# Fitting a Small Binder to a Peptidase A2 Surface

The surface covered by this binder had three parts: an exposed strand rich in valines, a polar loop carrying two aspartates and an arginine, and a largely nonpolar patch lined with prolines. It belonged to our target, a peptidase A2 domain-containing protein from the bacterial candidate phyla.

The target sequence: MALEVTPGAPITVEARLNGVSLTLIVDTGADRTVISPEAIERAGLGNQAGRPVQVVGVTGTSTATLITVPLLDVAGARIGPIVVVAHALPQTFRGSGAGGPGGNAIDGLLGRDVLDVFTLSVDTASGRATLTPR

The starting minibinder, 84 residues long: MEFEEFLKIIKKENEEFLKKQSEESLRKLYEGLKNDEKEFEKFLKLIQKLKGLISKKKKVKQISFLIKKNSGFGYLLFFFIIEN

Computed backbone of the complex, before any changes:
Amino acid sequence: MALEVTPGAPITVEARLNGVSLTLIVDTGADRTVISPEAIERAGLGNQAGRPVQVVGVTGTSTATLITVPLLDVAGARIGPIVVVAHALPQTFRGSGAGGPGGNAIDGLLGRDVLDVFTLSVDTASGRATLTPR
Amino acid sequence: MEFEEFLKIIKKENEEFLKKQSEESLRKLYEGLKNDEKEFEKFLKLIQKLKGLISKKKKVKQISFLIKKNSGFGYLLFFFIIEN
């Protein structure tokens, strides 16, 4: 599956969370797939009692929630049930209303928990990337 | 600062963290921090705090991602999810 590559921007992929369209950053540096609380709510999963987990970052400590997702559809693969992390994303990724590139809000990070079932190919010379089921 | 010097500093602060990173992740981290002393200091404190959490036998998952700046530079943000 060909991915969107925009110079100076993260590689993104379209996914469906419980049938609802999301835009996710392909993040080989993430052990876990992270979905914004707003996107979790859009997918009808906002009432799930998730398990709280601690998040530690450069700006301090916060709390995220582990949410079980019945189905995540990515690049032609159907993955689920899968546990994802519901946590706020940096404000620069959440809204395109302030003039964000491409116009699309970022709904999360697709991590290695999902990416490991794919081969990610990136050709920086052509500005093209592909995500192919193994 | 050169990449090798960067690696020596990271190794001194948390060798286990360093060993778990891919070269791609370390390169991204270096590019994001090499000219930002305040962010580098914050990052060093973070990996030192992580060392304490690991010694308490917490299950730790890593998240890192690239943030674009106005100048066209991106840098890697790191944070960790502590699972019990």

Every structure and binding effect described here was computed, and none was measured.

At the start, one binder strand ran along the target's polar loop, with binder Gln62 hydrogen bonding to target Asp31. A second strand paired with the backbone of target Gln54 and Val56, and a binder helix lay over target Val56 through Val58. A script chose replacements in the binder, always applying them to the running best, which at first was the starting design.

## The valine-rich strand and the margins

We began with Glu24His, Leu46Val and Phe79Leu. Glu24 had grazed target Thr28, Leu46 had rested on target Gly57 and Val58, and Phe79 on target Val55. The design ranked about the same and was not kept. Both smaller hydrophobic residues retained their partners, and binder Leu50 reached target Val56, suggesting some tolerance for size here.

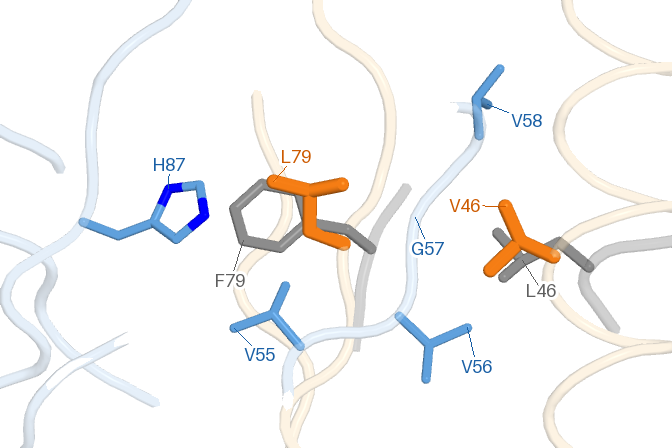
Leu46Val and Phe79Leu beside target Val55 through Val58, with old side chains in gray, new ones in orange and target residues in blue. Dashes in these pictures mark polar contacts in a single prediction; the text counts only contacts that most of the models share.

Next, Glu24Gln alone removed the charge that had brushed target Thr28. Predicted affinity was essentially unchanged, and the starting design stayed. Like histidine, glutamine found no lasting partner, so this position probably contributed little.

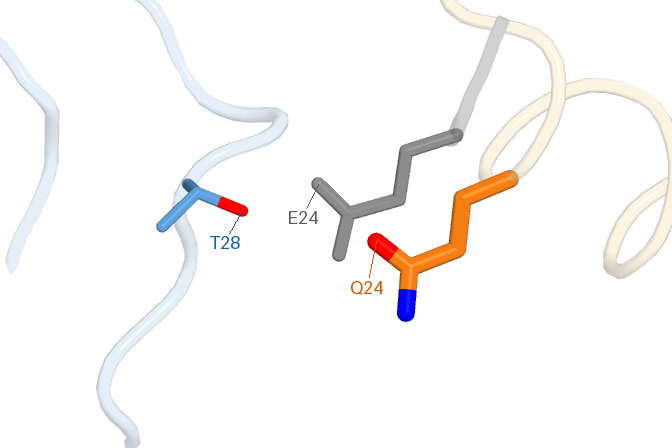
Glu24Gln beside target Thr28.

Leu46Val returned with Lys49Arg and Phe80Tyr. Leu46 had covered target Gly57 and Val58, while Lys49 had leaned on target Val56 and Phe80 had paired with its backbone. The calculation showed no real preference, leaving the running best in place. Those contacts all survived, as one might expect of conservative changes, and added packing from binder Leu77 and Phe79 brought no evident benefit.

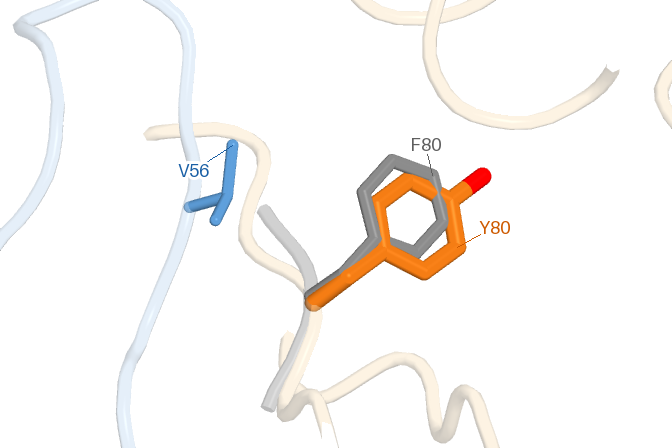
Phe80Tyr beside target Val56.

Lys68Met and Glu83Tyr replaced a lysine lying against target Gly8 and a glutamate salt-bridged to target Arg32. The ranking hardly moved, and neither was adopted. Methionine shifted to target Pro10, tyrosine only skimmed target Arg51, and binder Phe65 lost some packing. The salt bridge seemed dispensable, at least in this combination.

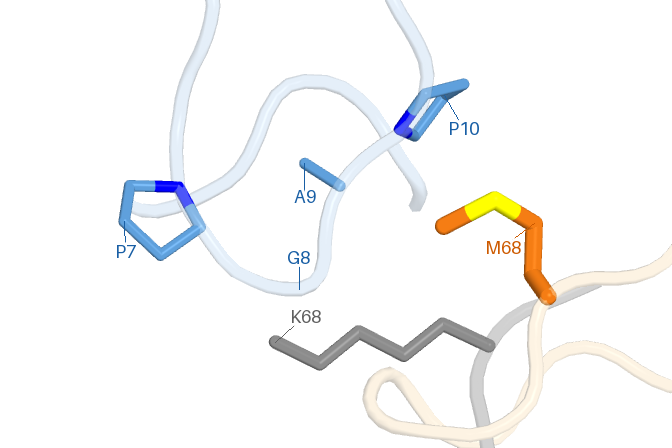
Lys68Met beside target Pro7 through Pro10.

Then came Ile63Arg and Phe78Ser. Ile63 had nestled against target Ala30 and Val34, whereas Phe78 had only grazed target Gly57 and Val58. This design ranked worse and was dropped. It could not be placed reliably on the target. Arginine may have been ill suited to a nonpolar spot near the target's positive Arg32, or losing the phenylalanine may have unsettled the binder's fold.

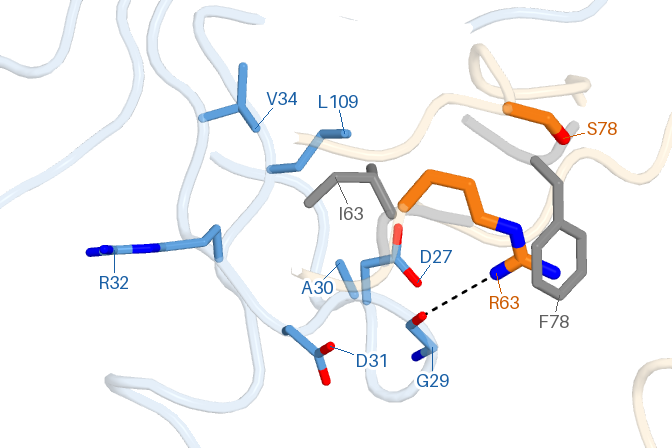
Ile63Arg and Phe78Ser, with target Ala30, Arg32 and Val34.

Leu53Tyr and Ile82Val both bordered target Val56. Leu53 had scarcely reached it, while Ile82 had pressed against it and paired with the backbone of target Gln54. Predicted affinity increased, making this the running best. Tyr53 now lay against target Val56, and Val82 gave up that packing but kept its backbone bond. The larger ring plausibly let the helix cover the strand better, although neither replacement was tested alone.

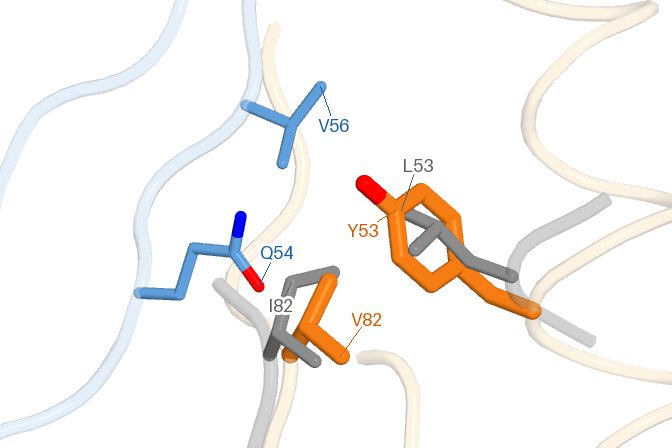
Leu53Tyr and Ile82Val beside target Gln54 and Val56.

## The loops around the site

The next design combined Glu24Arg, Lys42Arg and Gln62Asp. Glu24 had brushed target Thr28, Lys42 had rested on target Val58, and Gln62 had hydrogen bonded to target Gly29 and Asp31. The calculation disfavored it, so it was set aside. No dependable pose emerged. One possibility was that aspartate brought an unwelcome negative charge toward target Asp27 and Asp31.

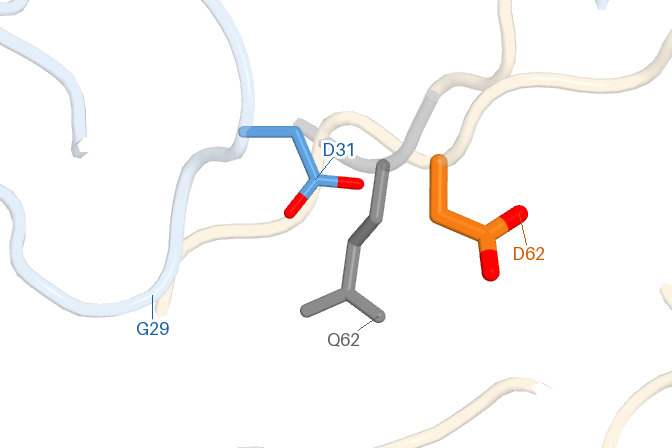
Gln62Asp beside target Gly29 and Asp31.

Glu24Gln, Lys42Val and Phe73Glu altered those same neighbors of target Thr28 and Val58, plus a ring that had sat on target Ala9 and Pro10. Predicted affinity decreased, and the running best stood. The binding arrangement was uncertain. Since Glu24Gln alone had been neutral, suspicion fell on the other two, especially the charge placed against a nonpolar loop.

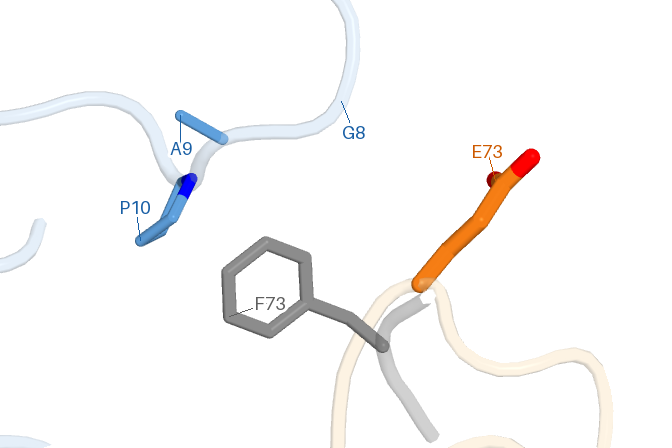
Phe73Glu beside target Gly8, Ala9 and Pro10.

Phe73Trp changed only that ring on target Ala9 and Pro10. It was favored by the calculation and carried forward. Tryptophan kept both partners, extended to target Gly8, Phe93 and Ala98, and formed a backbone hydrogen bond with that glycine. Here we could credit a single replacement, whose broader ring probably spanned more of the nonpolar patch.

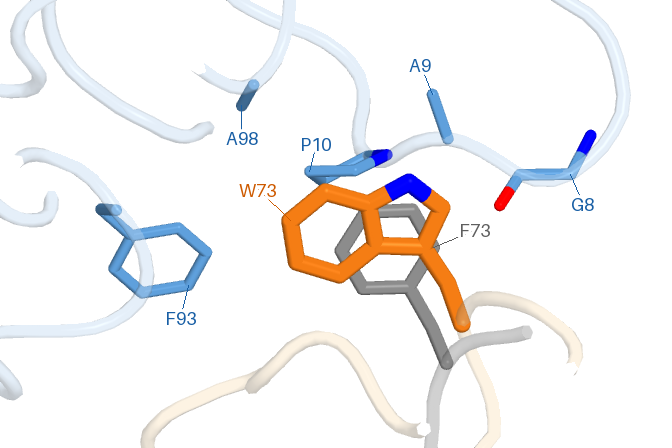
Phe73Trp among target Gly8, Ala9, Pro10, Phe93 and Ala98.

Gln62Pro, Ser64Pro and Leu66Pro came together in the binder's first strand. Gln62 had bonded to target Gly29 and Asp31, Ser64 to target Asp27, and Leu66 had touched target Pro10. The design ranked far worse and was discarded, with no trustworthy pose to inspect. Proline lacks a backbone amide hydrogen, which could have mattered most at position 62, where the backbone itself bonded to the target. The three effects could not be separated, however.

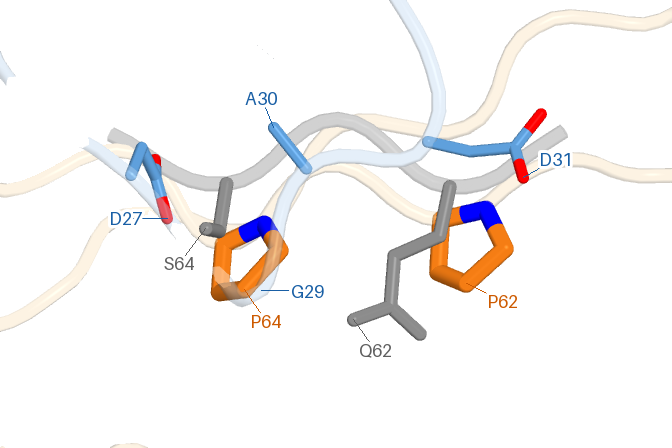
Gln62Pro and Ser64Pro beside target Asp27, Gly29, Ala30 and Asp31.

On the binder's helix, Lys42Arg was paired with Leu46Ser. Lys42 by now only skimmed target Val58, but Leu46 covered target Val56, Gly57 and Val58. Predicted affinity decreased sharply, and the pair was rejected. The complex could not be modelled with confidence. Valine had been tolerated at position 46, so the loss of nonpolar character was a likely cause, though Lys42Arg had now appeared in two disfavored designs.

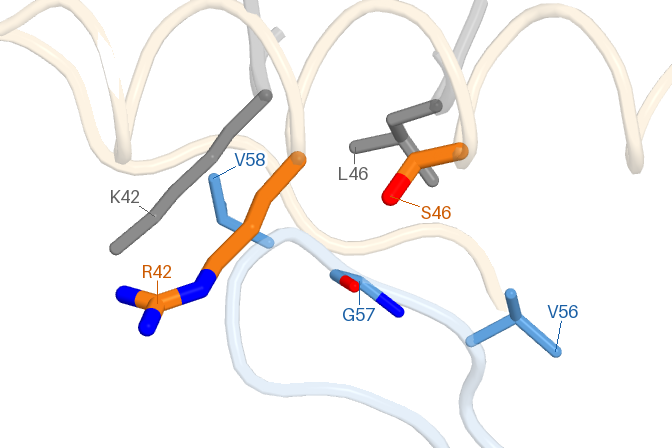
Lys42Arg and Leu46Ser beside target Val56, Gly57 and Val58.

## The polar loop and the neighboring nonpolar patch

Ser64Lys, Phe65Val and Leu77His followed. Ser64 had bonded to target Asp27, Phe65 had lain among target Leu89, Pro90 and Leu109, and Leu77 had grazed target Val58. This design ranked worse and went no further. Lysine rested on target Gly29 without the serine's bond, and binder Gln62 lost its bond to that glycine. Valine touched target Pro90 and Phe93 but missed Leu109, while histidine stayed peripheral. Crowding at the loop and thinner packing may both have contributed.

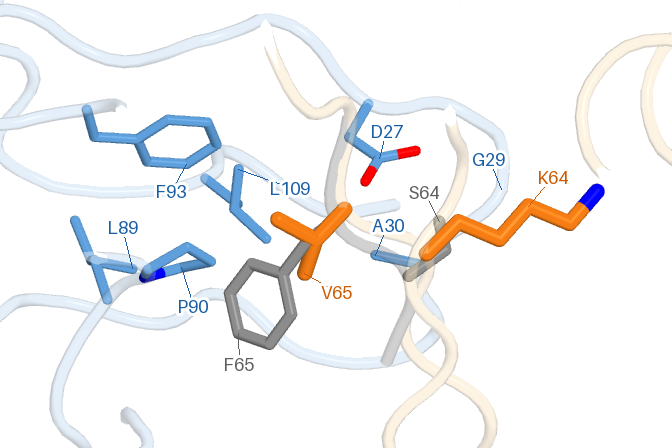
Ser64Lys and Phe65Val with target Asp27, Gly29, Pro90, Phe93 and Leu109.

Another design carried Ile63Met, Trp73Ile and Leu77Phe. Ile63 had touched target Val34, Trp73 had spanned the patch around target Pro10 and Phe93, and Leu77 had brushed target Val58. It was disfavored and left behind. Methionine added target Arg32 and phenylalanine found target Pro90, but Ile73 retained only target Pro10, which binder Leu66 no longer reached. Losing the broad tryptophan surface seemed the best explanation.

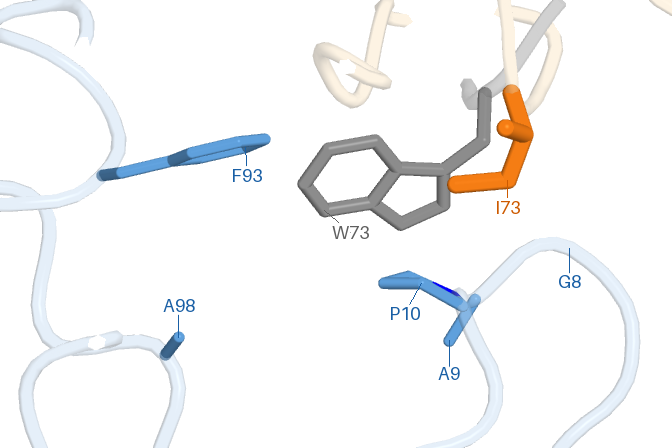
Trp73Ile among target Gly8, Ala9, Pro10, Phe93 and Ala98.

Phe43Met and Ser64Asp replaced a ring in light contact with target Val58 and the serine bonded to target Asp27. Predicted affinity fell, so the running best was unchanged. Methionine remained marginal, and aspartate hardly engaged target Asp27 or Gly29. Binder Ile63 gained packing, but binder Gln62, Phe65 and Leu66 lost contacts. Repulsion between the aspartates may have shifted the strand.

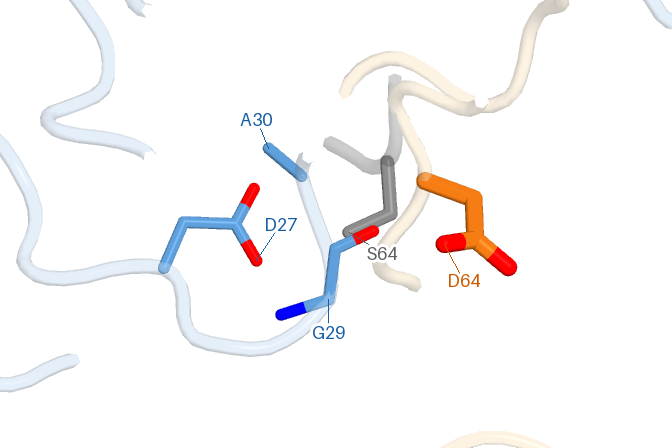
Ser64Asp beside target Asp27, Gly29 and Ala30.

We then came to Val60Leu, Gln62Ile and Leu66Trp. Val60 had lacked a steady partner, Gln62 had bonded to target Gly29 and Asp31, and Leu66 had met target Pro10. The calculation disfavored this set, and it was not retained. Isoleucine preserved the backbone bonds to target Asp31, but its side chain could not bond to Gly29. Trp66 stayed on target Pro10, while binder Trp73 lost its packing against target Gly8. These losses apparently outweighed a new bond from binder Lys28 to target Thr28.

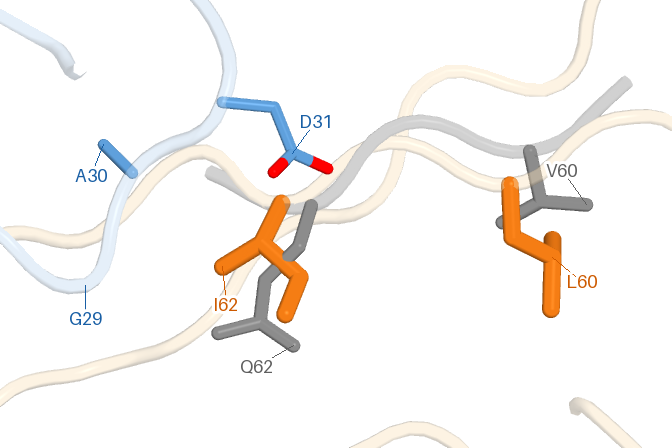
Val60Leu and Gln62Ile beside target Gly29, Ala30 and Asp31.

Ser64Pro reappeared with Phe65Ile and Phe79Ile. Ser64 had bonded to target Asp27, Phe65 had contacted target Leu89, Pro90 and Leu109, and Phe79 had covered target Val55, Gly57 and His87. The design ranked better and became the running best. Proline fitted against target Asp27, Gly29 and Ala30, Ile65 met target Pro90, Phe93 and Leu109, and Ile79 held target Val55.

Elsewhere, binder Lys20 gained a salt bridge to target Asp31 and binder Tyr53 a hydrogen bond to target Gln54, though binder Trp73 lost its backbone bond. A compact, uncharged residue may have suited position 64 better than lysine or aspartate had, but the gain belonged to the whole set.

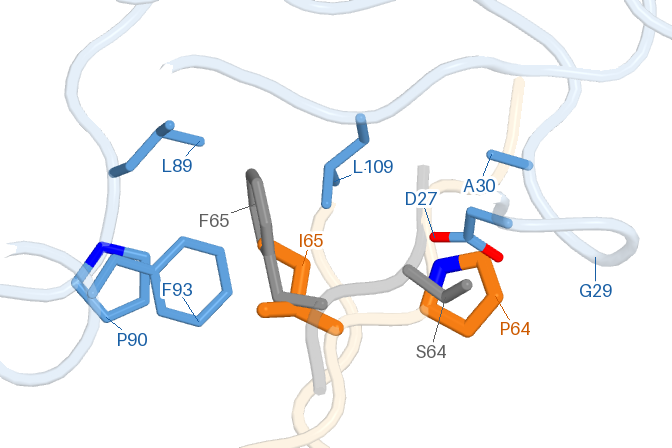
Ser64Pro and Phe65Ile with target Asp27, Gly29, Ala30, Pro90, Phe93 and Leu109.

## Along the binder's two strands

Ser25Asn, Leu66Pro and Ile81Val came next. Ser25 had made no lasting contact, Leu66 now only grazed target Phe93, and Ile81 had rested on target Val53 and Val55. Predicted affinity increased greatly, and all three were carried forward. Pro66 settled against target Pro10 and Ile25, Val81 against target Val53 and Val85, and Asn25 just reached target Gly29. Binder Lys68 and Phe80 also gained packing, on target Thr92 and Val56 respectively.

A closer fit along both strands was the likely reason. With prolines now accepted at 64 and 66, Gln62Pro became the main suspect in the earlier triple-proline design.

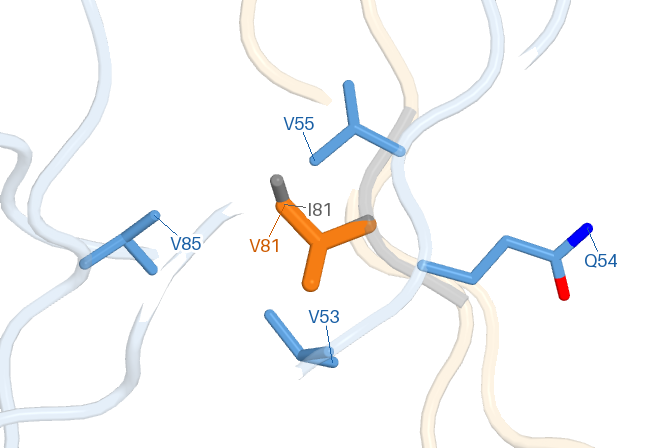
Ile81Val beside target Val53, Gln54, Val55 and Val85.

Phe80Trp enlarged a residue that had both lain against target Val56 and paired with its backbone. It ranked worse, so phenylalanine stayed. The backbone bond survived but the packing did not, and binder Phe43 and Leu46 lost contact with target Val58 and Val56 respectively. The bulkier ring may have nudged the helix away.

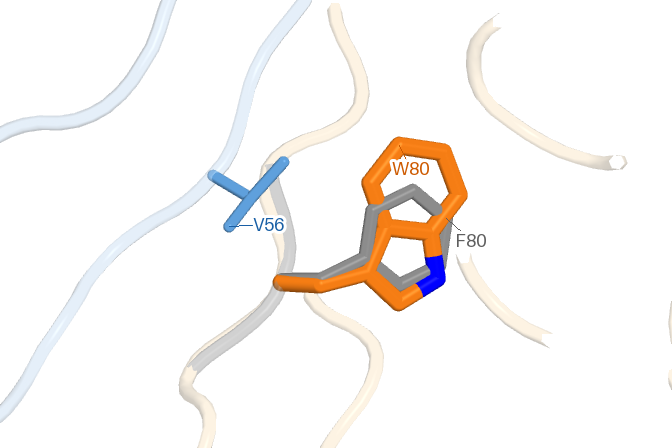
Phe80Trp beside target Val56.

Glu39Gln, Ile65Gly and Phe80Tyr were tried together. Glu39 had skimmed target Val58, Ile65 had sat among target Pro90, Phe93 and Leu109, and Phe80 had held target Val56. Strongly disfavored by the calculation, this design was dropped. It yielded no reliable pose. Phe80Tyr had been tolerated in an earlier combination, which pointed toward glycine, since it removed a hydrophobic side chain and probably loosened the strand.

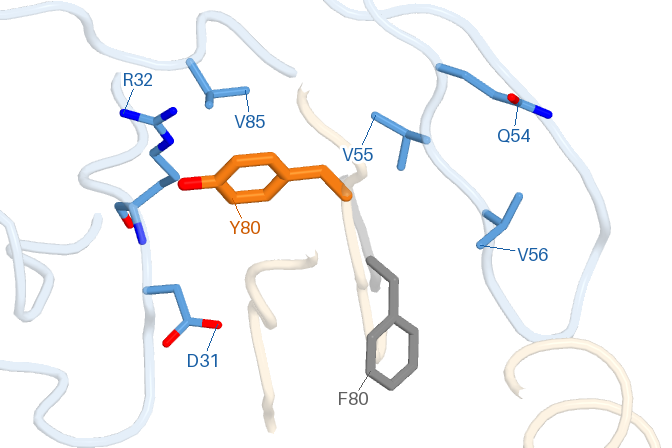
Phe80Tyr, laid onto the earlier design's pose, with target Gln54, Val55 and Val56.

## The interface as a whole

The best design overall was the one that introduced Ser25Asn, Leu66Pro and Ile81Val, having inherited Leu53Tyr, Ile82Val, Phe73Trp, Ser64Pro, Phe65Ile and Phe79Ile. It ranked far better than the start, and its interface was predicted with confidence.

Its sequence: MEFEEFLKIIKKENEEFLKKQSEENLRKLYEGLKNDEKEFEKFLKLIQKLKGYISKKKKVKQIPIPIKKNSGWGYLLFIFVVEN

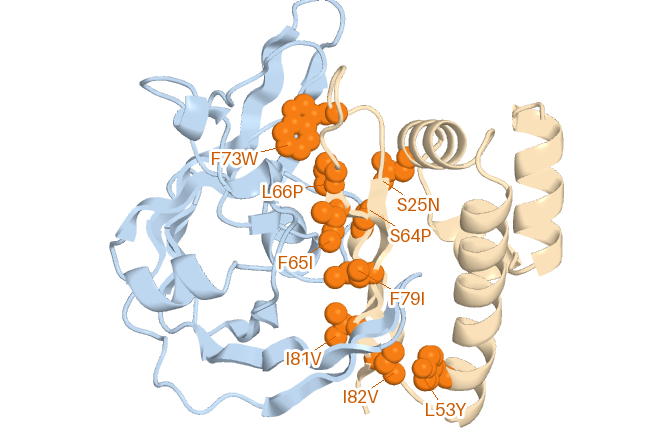
The whole final complex, with the target in pale blue, the binder in pale orange and side chains that differ from the start as orange spheres.

So what did this target want from a binder? Along its valine-rich strand, the predictions favored backbone pairing through binder positions 80 and 82, with modest hydrophobic side chains at 79, 81 and 82, and phenylalanine over tryptophan at 80. On the helix above, they favored a nonpolar residue at 46 and, alongside Val82, tyrosine at 53.

At the polar loop, the preferred designs kept binder Gln62 for its side-chain and backbone hydrogen bonds, a hydrophobic residue at 63 and a compact, uncharged one at 64. On the nonpolar patch, they used isoleucine at 65, reaching target Leu109, and proline at 66. Tryptophan at 73 was the one gain traced to a single replacement.

The calculations argued against designs with charge at binder positions 62, 63, 64 or 73, proline at 62, serine at 46, or too small a side chain at 65. Those warnings all came from combined replacements, so each remained an inference about what the predictions favored.